The target is the Rieske (2Fe-2S) protein from a Flavobacteriales bacterium.

Target sequence: MLVDRIRWHRVSDDRVSALPEGALVRAVVASKAVCFIRSGGGMRAVLDQCPHQGKSFQGGWCEEGFLVCPWHRFQFDPTTGRSRHGTTTHLTTFPLEMRADGLYIGFEYTTFSLFGLDLW

Starting binder sequence: QFKNYEDLKILEKRVFEGEEFSMINLRAEDEDGKEILVRLMKRKKDNGIYSNGVMQSEDSDVEKKASLLRDDGKTIYIRVDDDGEERVYKLSNV

Folding the sequences together gives this model.
């Protein structure tokens, strides 16, 4: 049976933990470019690819709870991935967990499960 | 002071203050009107400059490593590694 799982990776980039409110930084985690954002007393993670033209969010910011792409000022809710206007494509978001030894990010993958054992 | 530099006009500057670092986001343009984004991180406690920045022009998907050389408040000088060649940019409000 095909099932969806989450593989968790530790975020070891010290710039992420040091992010000021409203700021963002691009980091590569397990070969995936991630934009980390500090907003509203929390950390958010999205794919570092703006749905408009596929550019990085680096150089952008978060304002009024919305992630602002620096090139064309498109805005997204970094919690849900939804465009502020609700009429464009969704931004990919990733779950975060704070554990005793640091921040973890979750990436979905599909595997085949048999008798509770994942085959890959 | 820097003899071989390129001039960029600052269009917008945003500063984000944290406890350990400040982050500076700059949107600038070159003499042809090409937009350039620069993000710098500066350690607050250190009299030296923490070299952890990037520059990207609107016509490229390549982020170039950048480091802060000098920040006079109105003028910022950065060094950029452009595929093994170092370049200096002067960013100012003209």
């Amino acid at each position: 049976m095909l099932v969806d799982r989450i593989r968790w990776h530790r975020v070891s980039d010290d710039r992420v933990s040091a992010l000021p409110e409203g700021a963002l930084v691009r980091a590569v985690v397990a070969s995936k470019a991630v934009c980390f954002i500090r907003s509203g007393g929390g950390m958010r993670a999205v794919l570092d690819q703006c749905p408009h033209q596929g550019k990085s969010f680096q150089g952008g910011w978060c304002e009024e709870g919305f992630l602002v792409c620096p090139w064309h000022r498109f805005q997204f809710d970094p919690t849900t991935g939804r465009s502020r206007h609700g009429t464009t494509t969704h931004l990919t978001t990733f779950p975060l967990e704070m554990r005793a030894d640091g921040l973890y990010i979750g990436f979905e993958y599909t595997t085949f499960s048999l008798f509770g054992l994942d085959l890959w | 002071q820097f003899k071989n530099y390129e001039d960029l006009k600052i269009l917008e500057k945003r500063v984000f203050e944290g406890e350990e670092f400040s982050m500076i986001n700059l949107r600038a343009e070159d003499e042809d009107g090409k937009e350039i984004l620069v993000r710098l991180m500066k350690r607050k406690k250190d009299n030296g400059i923490y070299s952890n920045g990037v520059m990207q022009s609107e016509d490229s998907d390549v982020e170039k490593k950048a480091s802060l050389l000098r920040d006079d408040g109105k003028t910022i000088y950065i060094r950029v590694d452009d595929d093994g060649e170092e370049r200096v940019y002067k960013l100012s409000n003209v």

None of these binders was made or assayed; all structures and binding effects are predictions.

The first candidate is F16Y/E63K. On the binder's first strand, F16 rests against target P20, G22, A23 and W61, while the binder's loop residue E63 forms a salt bridge with target R26 and a hydrogen bond with target Q58. The modelled interaction gets far weaker, and the starting design remains the parent. The candidate cannot be placed reliably on the target. A lysine facing R26 would turn attraction into repulsion, a plausible cause, though the tyrosine's added hydroxyl may also matter.

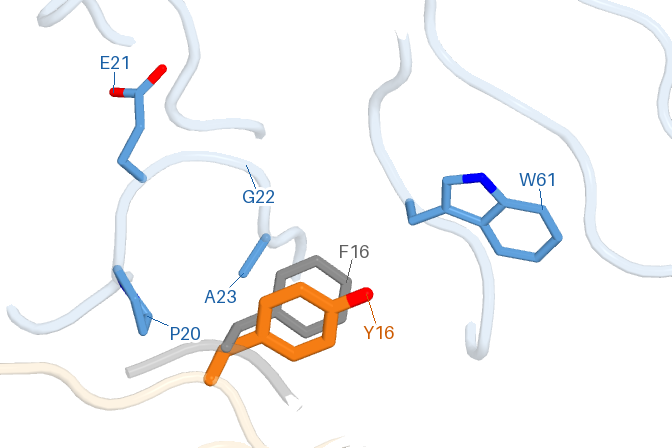
F16Y near target P20, G22, A23 and W61, with the old side chain gray, the new one orange and target residues blue. Here and below, any dashes link polar atoms that lie close in one sampled model; some don't hold up in repeat predictions, and the text doesn't count them.

L26Y/S51T changes residues on the second and fourth strands, neither in steady contact with the target. The modelled interaction gets stronger, and this candidate becomes the parent. The new side chains make no lasting contact either, although binder F21 now meets target R15. Any benefit is probably indirect and cannot be assigned to either mutation.

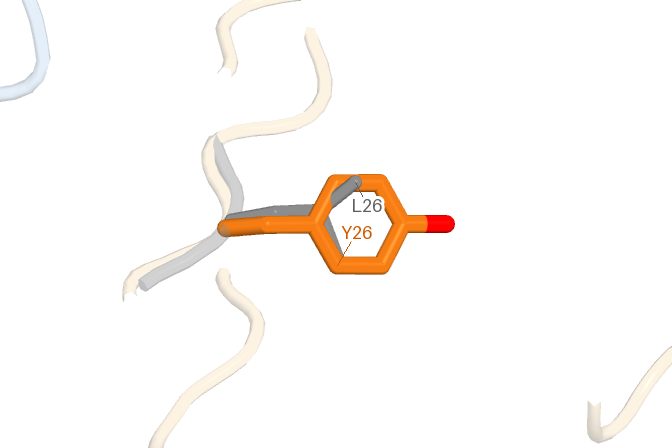
L26Y, with no target residue near enough to draw.

E20Y replaces a loop glutamate that lies against target A18. The result is a weaker modelled interaction, so E20 stays. The tyrosine finds no steady partner, and the salt bridge from binder D61 to target K55 disappears. The bulky ring may shift how the binder sits.

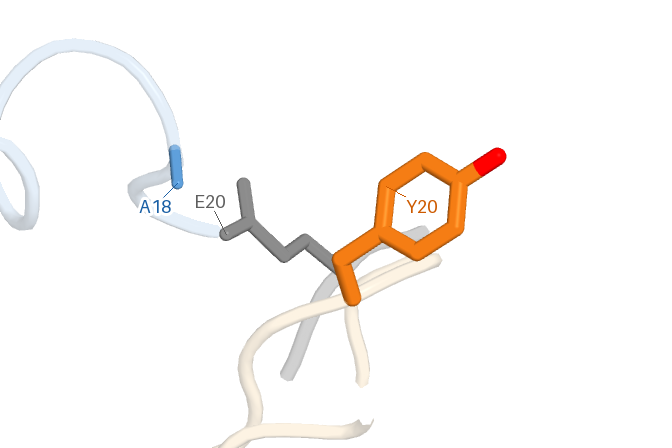
E20Y beside target A18.

On the third strand, R39T replaces an arginine that hydrogen-bonds to target Q58 and sits close to target R15. The modelled interaction strengthens, and T39 is carried forward. Threonine keeps the bond to Q58 without holding a positive charge beside R15, which likely explains the gain. Nearby, binder M23 gains target L19 and V25, and binder M41 gains target A18. Some contacts are lost, including the salt bridge from binder R14 to target E63.

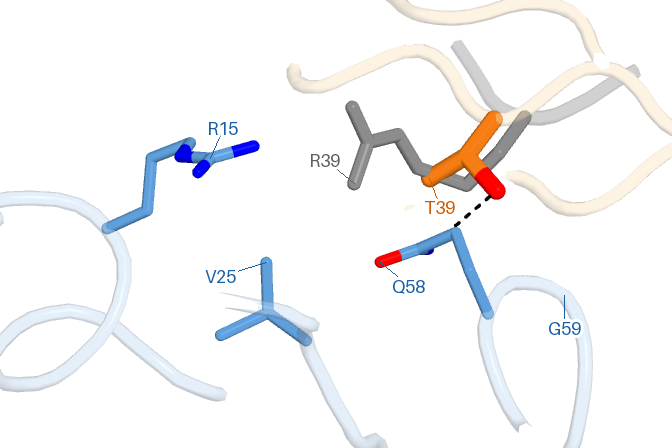
R39T among target R15, V25, Q58 and G59.

M41E alters the third-strand methionine that touches target R15 and A18. The modelled interaction is about the same, and the parent keeps M41. The glutamate pairs with R15, and binder R14 regains its salt bridge, but binder M23 loses target L19 and P20 amid other shifts. Gains and losses seem to cancel; a new salt bridge must also repay the cost of stripping water from its charges.

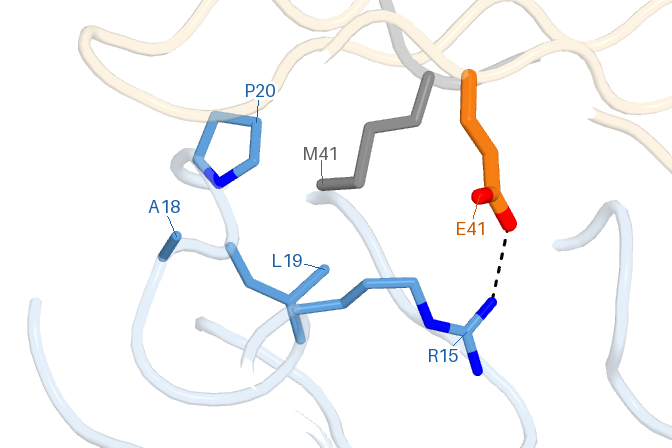
M41E with target R15, A18, L19 and P20.

Both mutations in E12R/E17D lie on the first strand, where E12 forms a salt bridge with target R73 and E17 only grazes target P20. This pair weakens the modelled interaction and is dropped. D17 still grazes P20, but R12 has no steady contact, and binder M41 loses target A18. Reversing the charge opposite R73 is the likelier cause.

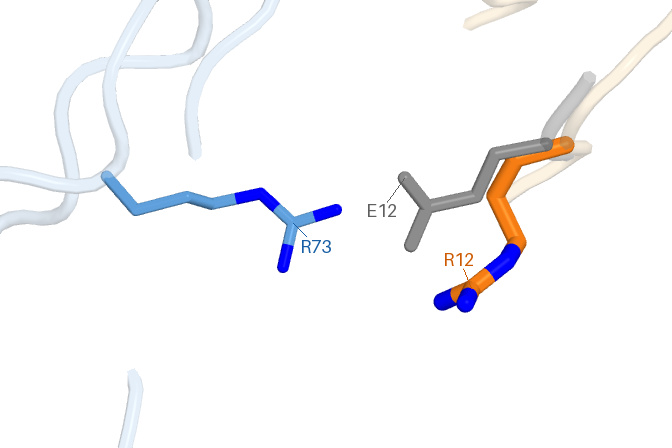
E12R opposite target R73.

Next comes N25E/E35K/E58K. Binder N25, on the second strand, hydrogen-bonds to the backbone of target G59 and G60. Binder E35, on the third, brushes target W71, while binder E58, in a loop, leans on that ring and makes a backbone hydrogen bond to target K55. The modelled interaction becomes much weaker, and the parent stands. With no dependable pose, the cause is uncertain. Glutamate cannot donate hydrogen bonds as asparagine does, and the lysines add positive charge near a surface bearing K55 and R73.

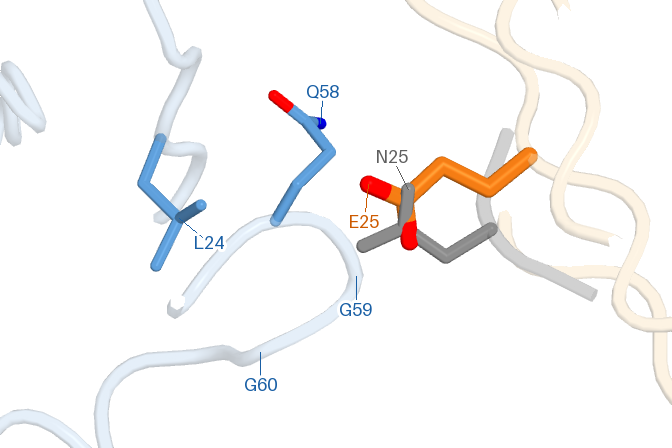
N25E near target L24, Q58, G59 and G60.

M23Q/R43L/G53V spans the second, third and fourth strands. Binder M23 nestles against target L19, P20 and V25, whereas R43 and G53 have no steady target partners. A stronger modelled interaction makes this the new parent. Q23 hydrogen-bonds to the backbone of target L24, L43 lies against target D14 and R15, and V53 makes no lasting contact. Among other shifts, binder F21 gains target R15 and L19, and binder T39 loses its hydrogen bond. The backbone bond, the new packing and the removal of a positive charge could all contribute.

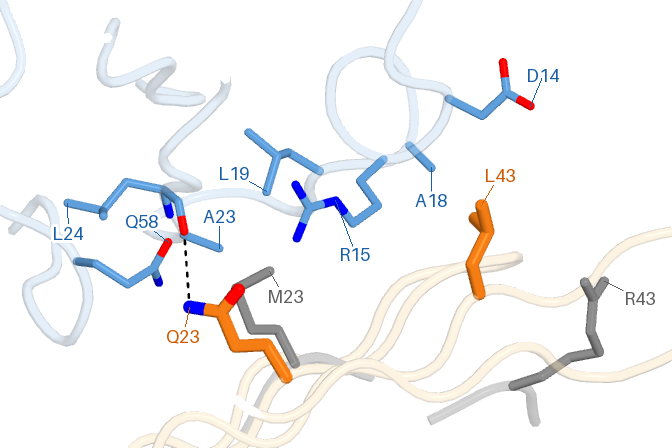
M23Q and R43L with target residues including D14, R15, L19 and L24.

E17R reverses the charge of the first-strand residue that skims target P20. The modelled interaction hardly changes, so E17 is retained. Arginine skims P20 just as lightly, suggesting that charge matters little at this peripheral position.

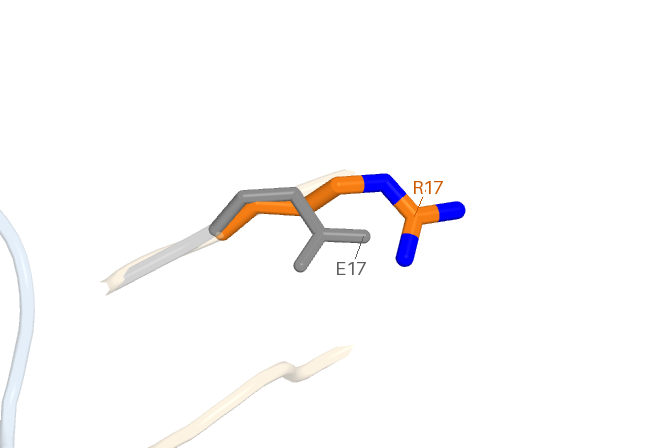
E17R, with no target residue within drawing range.

L43N swaps the third-strand leucine lying against target D14 and R15 for a polar residue of similar size. Here the modelled interaction gets weaker, and leucine stays. Asparagine holds neither contact, and binder F21 loses target R15, L19 and P20, despite gains at binder F16, Q23 and T39. Leucine probably helps seat this side of the binder by covering the hydrocarbon portions of the charged target side chains.

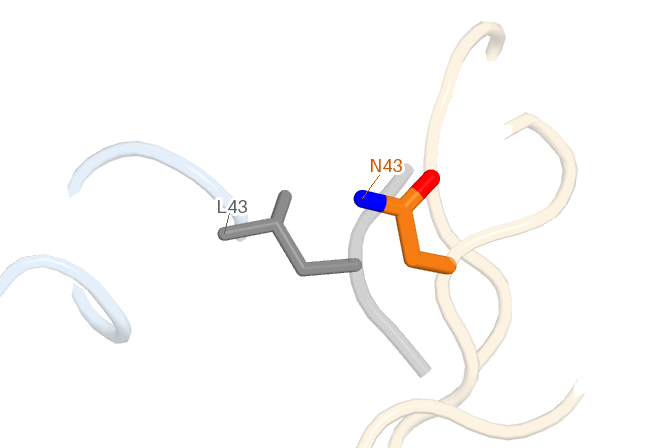
L43N, with the parent laid onto the candidate's pose and no target residue close enough to show.

In R14M, the outgoing first-strand arginine rests on target W61 and forms a salt bridge with target E63. The modelled interaction holds level, and the parent is kept. Methionine preserves the W61 contact without the salt bridge, so that charge pair appears dispensable.

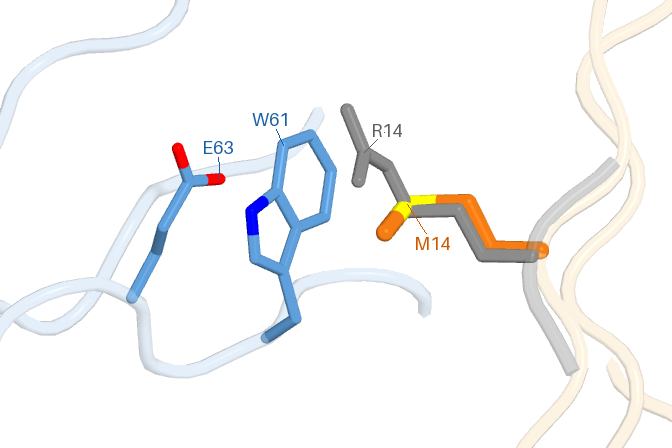
R14M beside target W61 and E63.

E12I/S60R replaces the binder's salt-bridge partner for target R73 and a loop serine with a backbone hydrogen bond to target K55. The modelled interaction weakens sharply, and neither mutation is kept. No trustworthy pose emerges. Isoleucine cannot pair with R73, and an arginine near K55 may be repelled, but their effects cannot be separated.

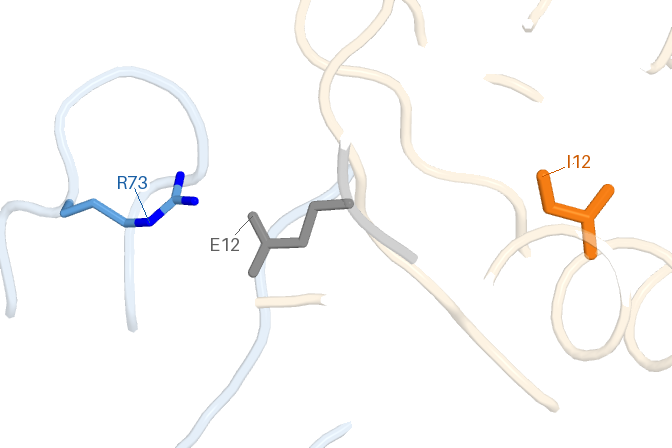
E12I near target R73, with the candidate laid onto the parent's pose.

F16L/E35L puts leucines where binder F16 touches target G22, A23 and W61 and binder E35 now touches target W71. There is no clear change in the modelled interaction, and the parent remains. L16 reaches only A23, L35 keeps the W71 contact, and binder R27 gains hydrogen bonds to the backbone of target P70 and W71. These may offset the lost ring contacts, so F16L alone need not be harmless.

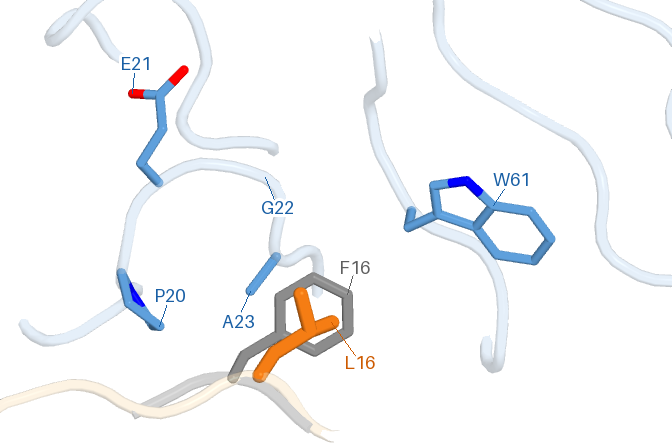
F16L near target P20, G22, A23 and W61.

E63D shortens the binder's loop glutamate, which lies along target R26 and forms a salt bridge with it. The modelled interaction is about as strong as before, and the glutamate stays. Aspartate keeps the salt bridge, and binder V54 picks up target Q58. Negative charge seems to matter more than length here, consistent with the result for F16Y/E63K.

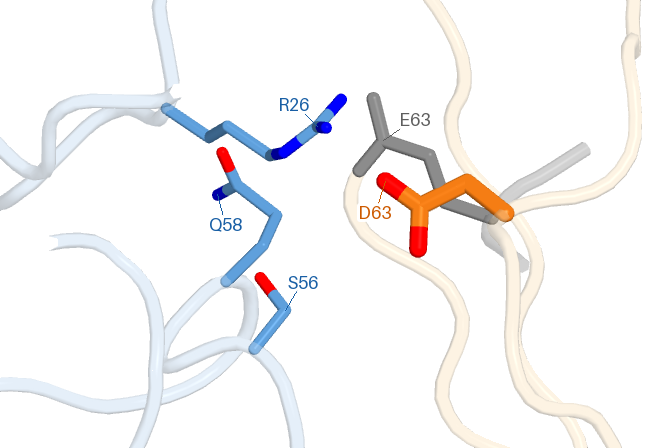
Binder E63D with target R26, S56 and Q58.

E20T changes a loop residue that by now has only glancing contact with target A18. This leaves the modelled interaction essentially unchanged and is not adopted. Threonine touches A18 just as faintly. The earlier E20Y result therefore probably reflects the tyrosine's bulk more than the loss of charge, although the parents differ.

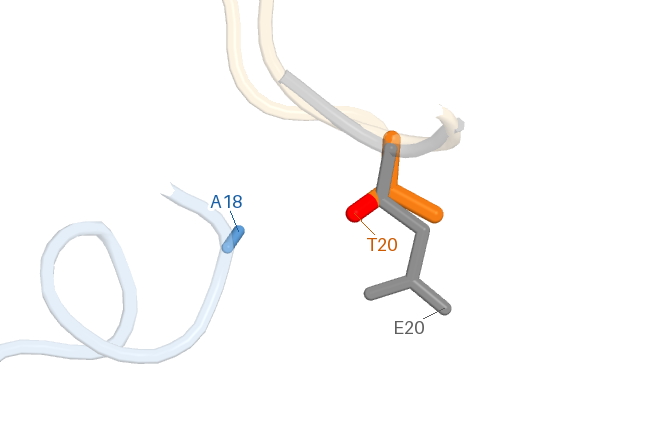
E20T next to target A18.

E12Y/L43Y places tyrosines where binder E12 pairs with target R73 and binder L43 covers target D14 and R15. The modelled interaction gets weaker, and the candidate is set aside. Y12 hydrogen-bonds to R73, Y43 keeps the leucine's partners, and binder R27 gains a hydrogen bond to the backbone of target P70. Trading a salt bridge for a neutral side chain's hydrogen bond is the likely cost, though the larger ring at 43 may share responsibility.

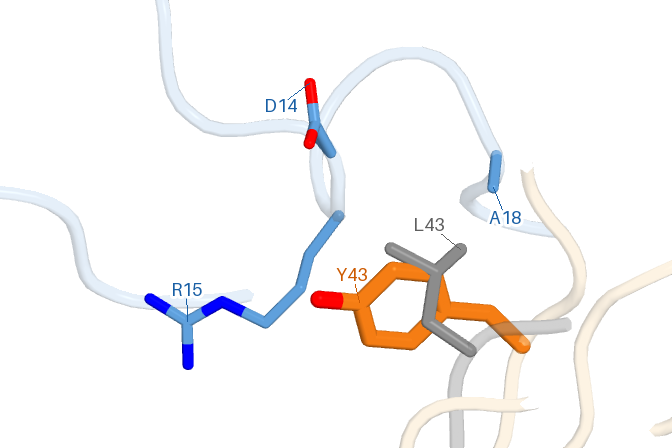
L43Y with target D14, R15 and A18.

The best design overall carries M23Q/L26Y/R39T/R43L/S51T/G53V. Its modelled interaction is far stronger than the starting design's, and its interface is predicted with confidence.

Final binder sequence: QFKNYEDLKILEKRVFEGEEFSQINYRAEDEDGKEILVTLMKLKKDNGIYTNVVMQSEDSDVEKKASLLRDDGKTIYIRVDDDGEERVYKLSNV

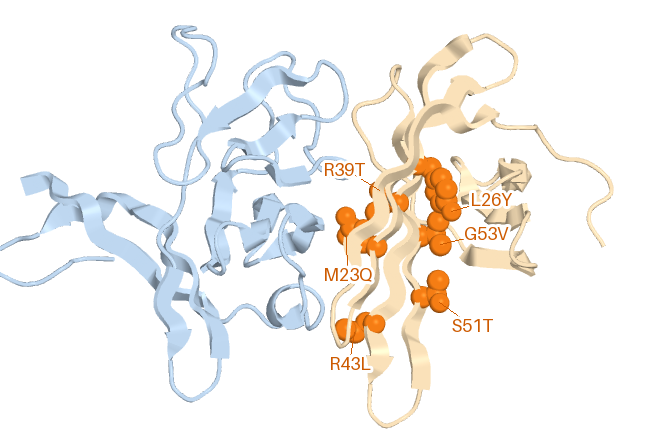
The final complex, with the target pale blue, the binder pale orange and side chains that differ from the start as orange spheres.

The predictions favor a binder that meets this target's positive charges with acidic side chains: glutamate at binder position 12 for target R73, glutamate or aspartate at 63 for target R26, and a loop in which D61 and the backbones of E58 and S60 hold target K55. Near target R15, they favor a small, neutral, polar residue at 39 and a hydrophobic one such as leucine at 43, alongside binder F21 and M41.

The favored design also uses side-chain amides at binder positions 23 and 25 to bond with the backbone of target L24, G59 and G60. Binder positions 14 and 16 cover target W61, and 35, 37 and 56 cover target W71, although these contacts' individual contributions are not established. Binder positions 14, 17 and 41 tolerate the single substitutions tried, as does 20 with threonine. The predictions argue against a bulky ring at 20, asparagine at 43 and, on the evidence of combined mutations, losing the acid at 12 or adding positive charge to the binder loop spanning 58 to 63.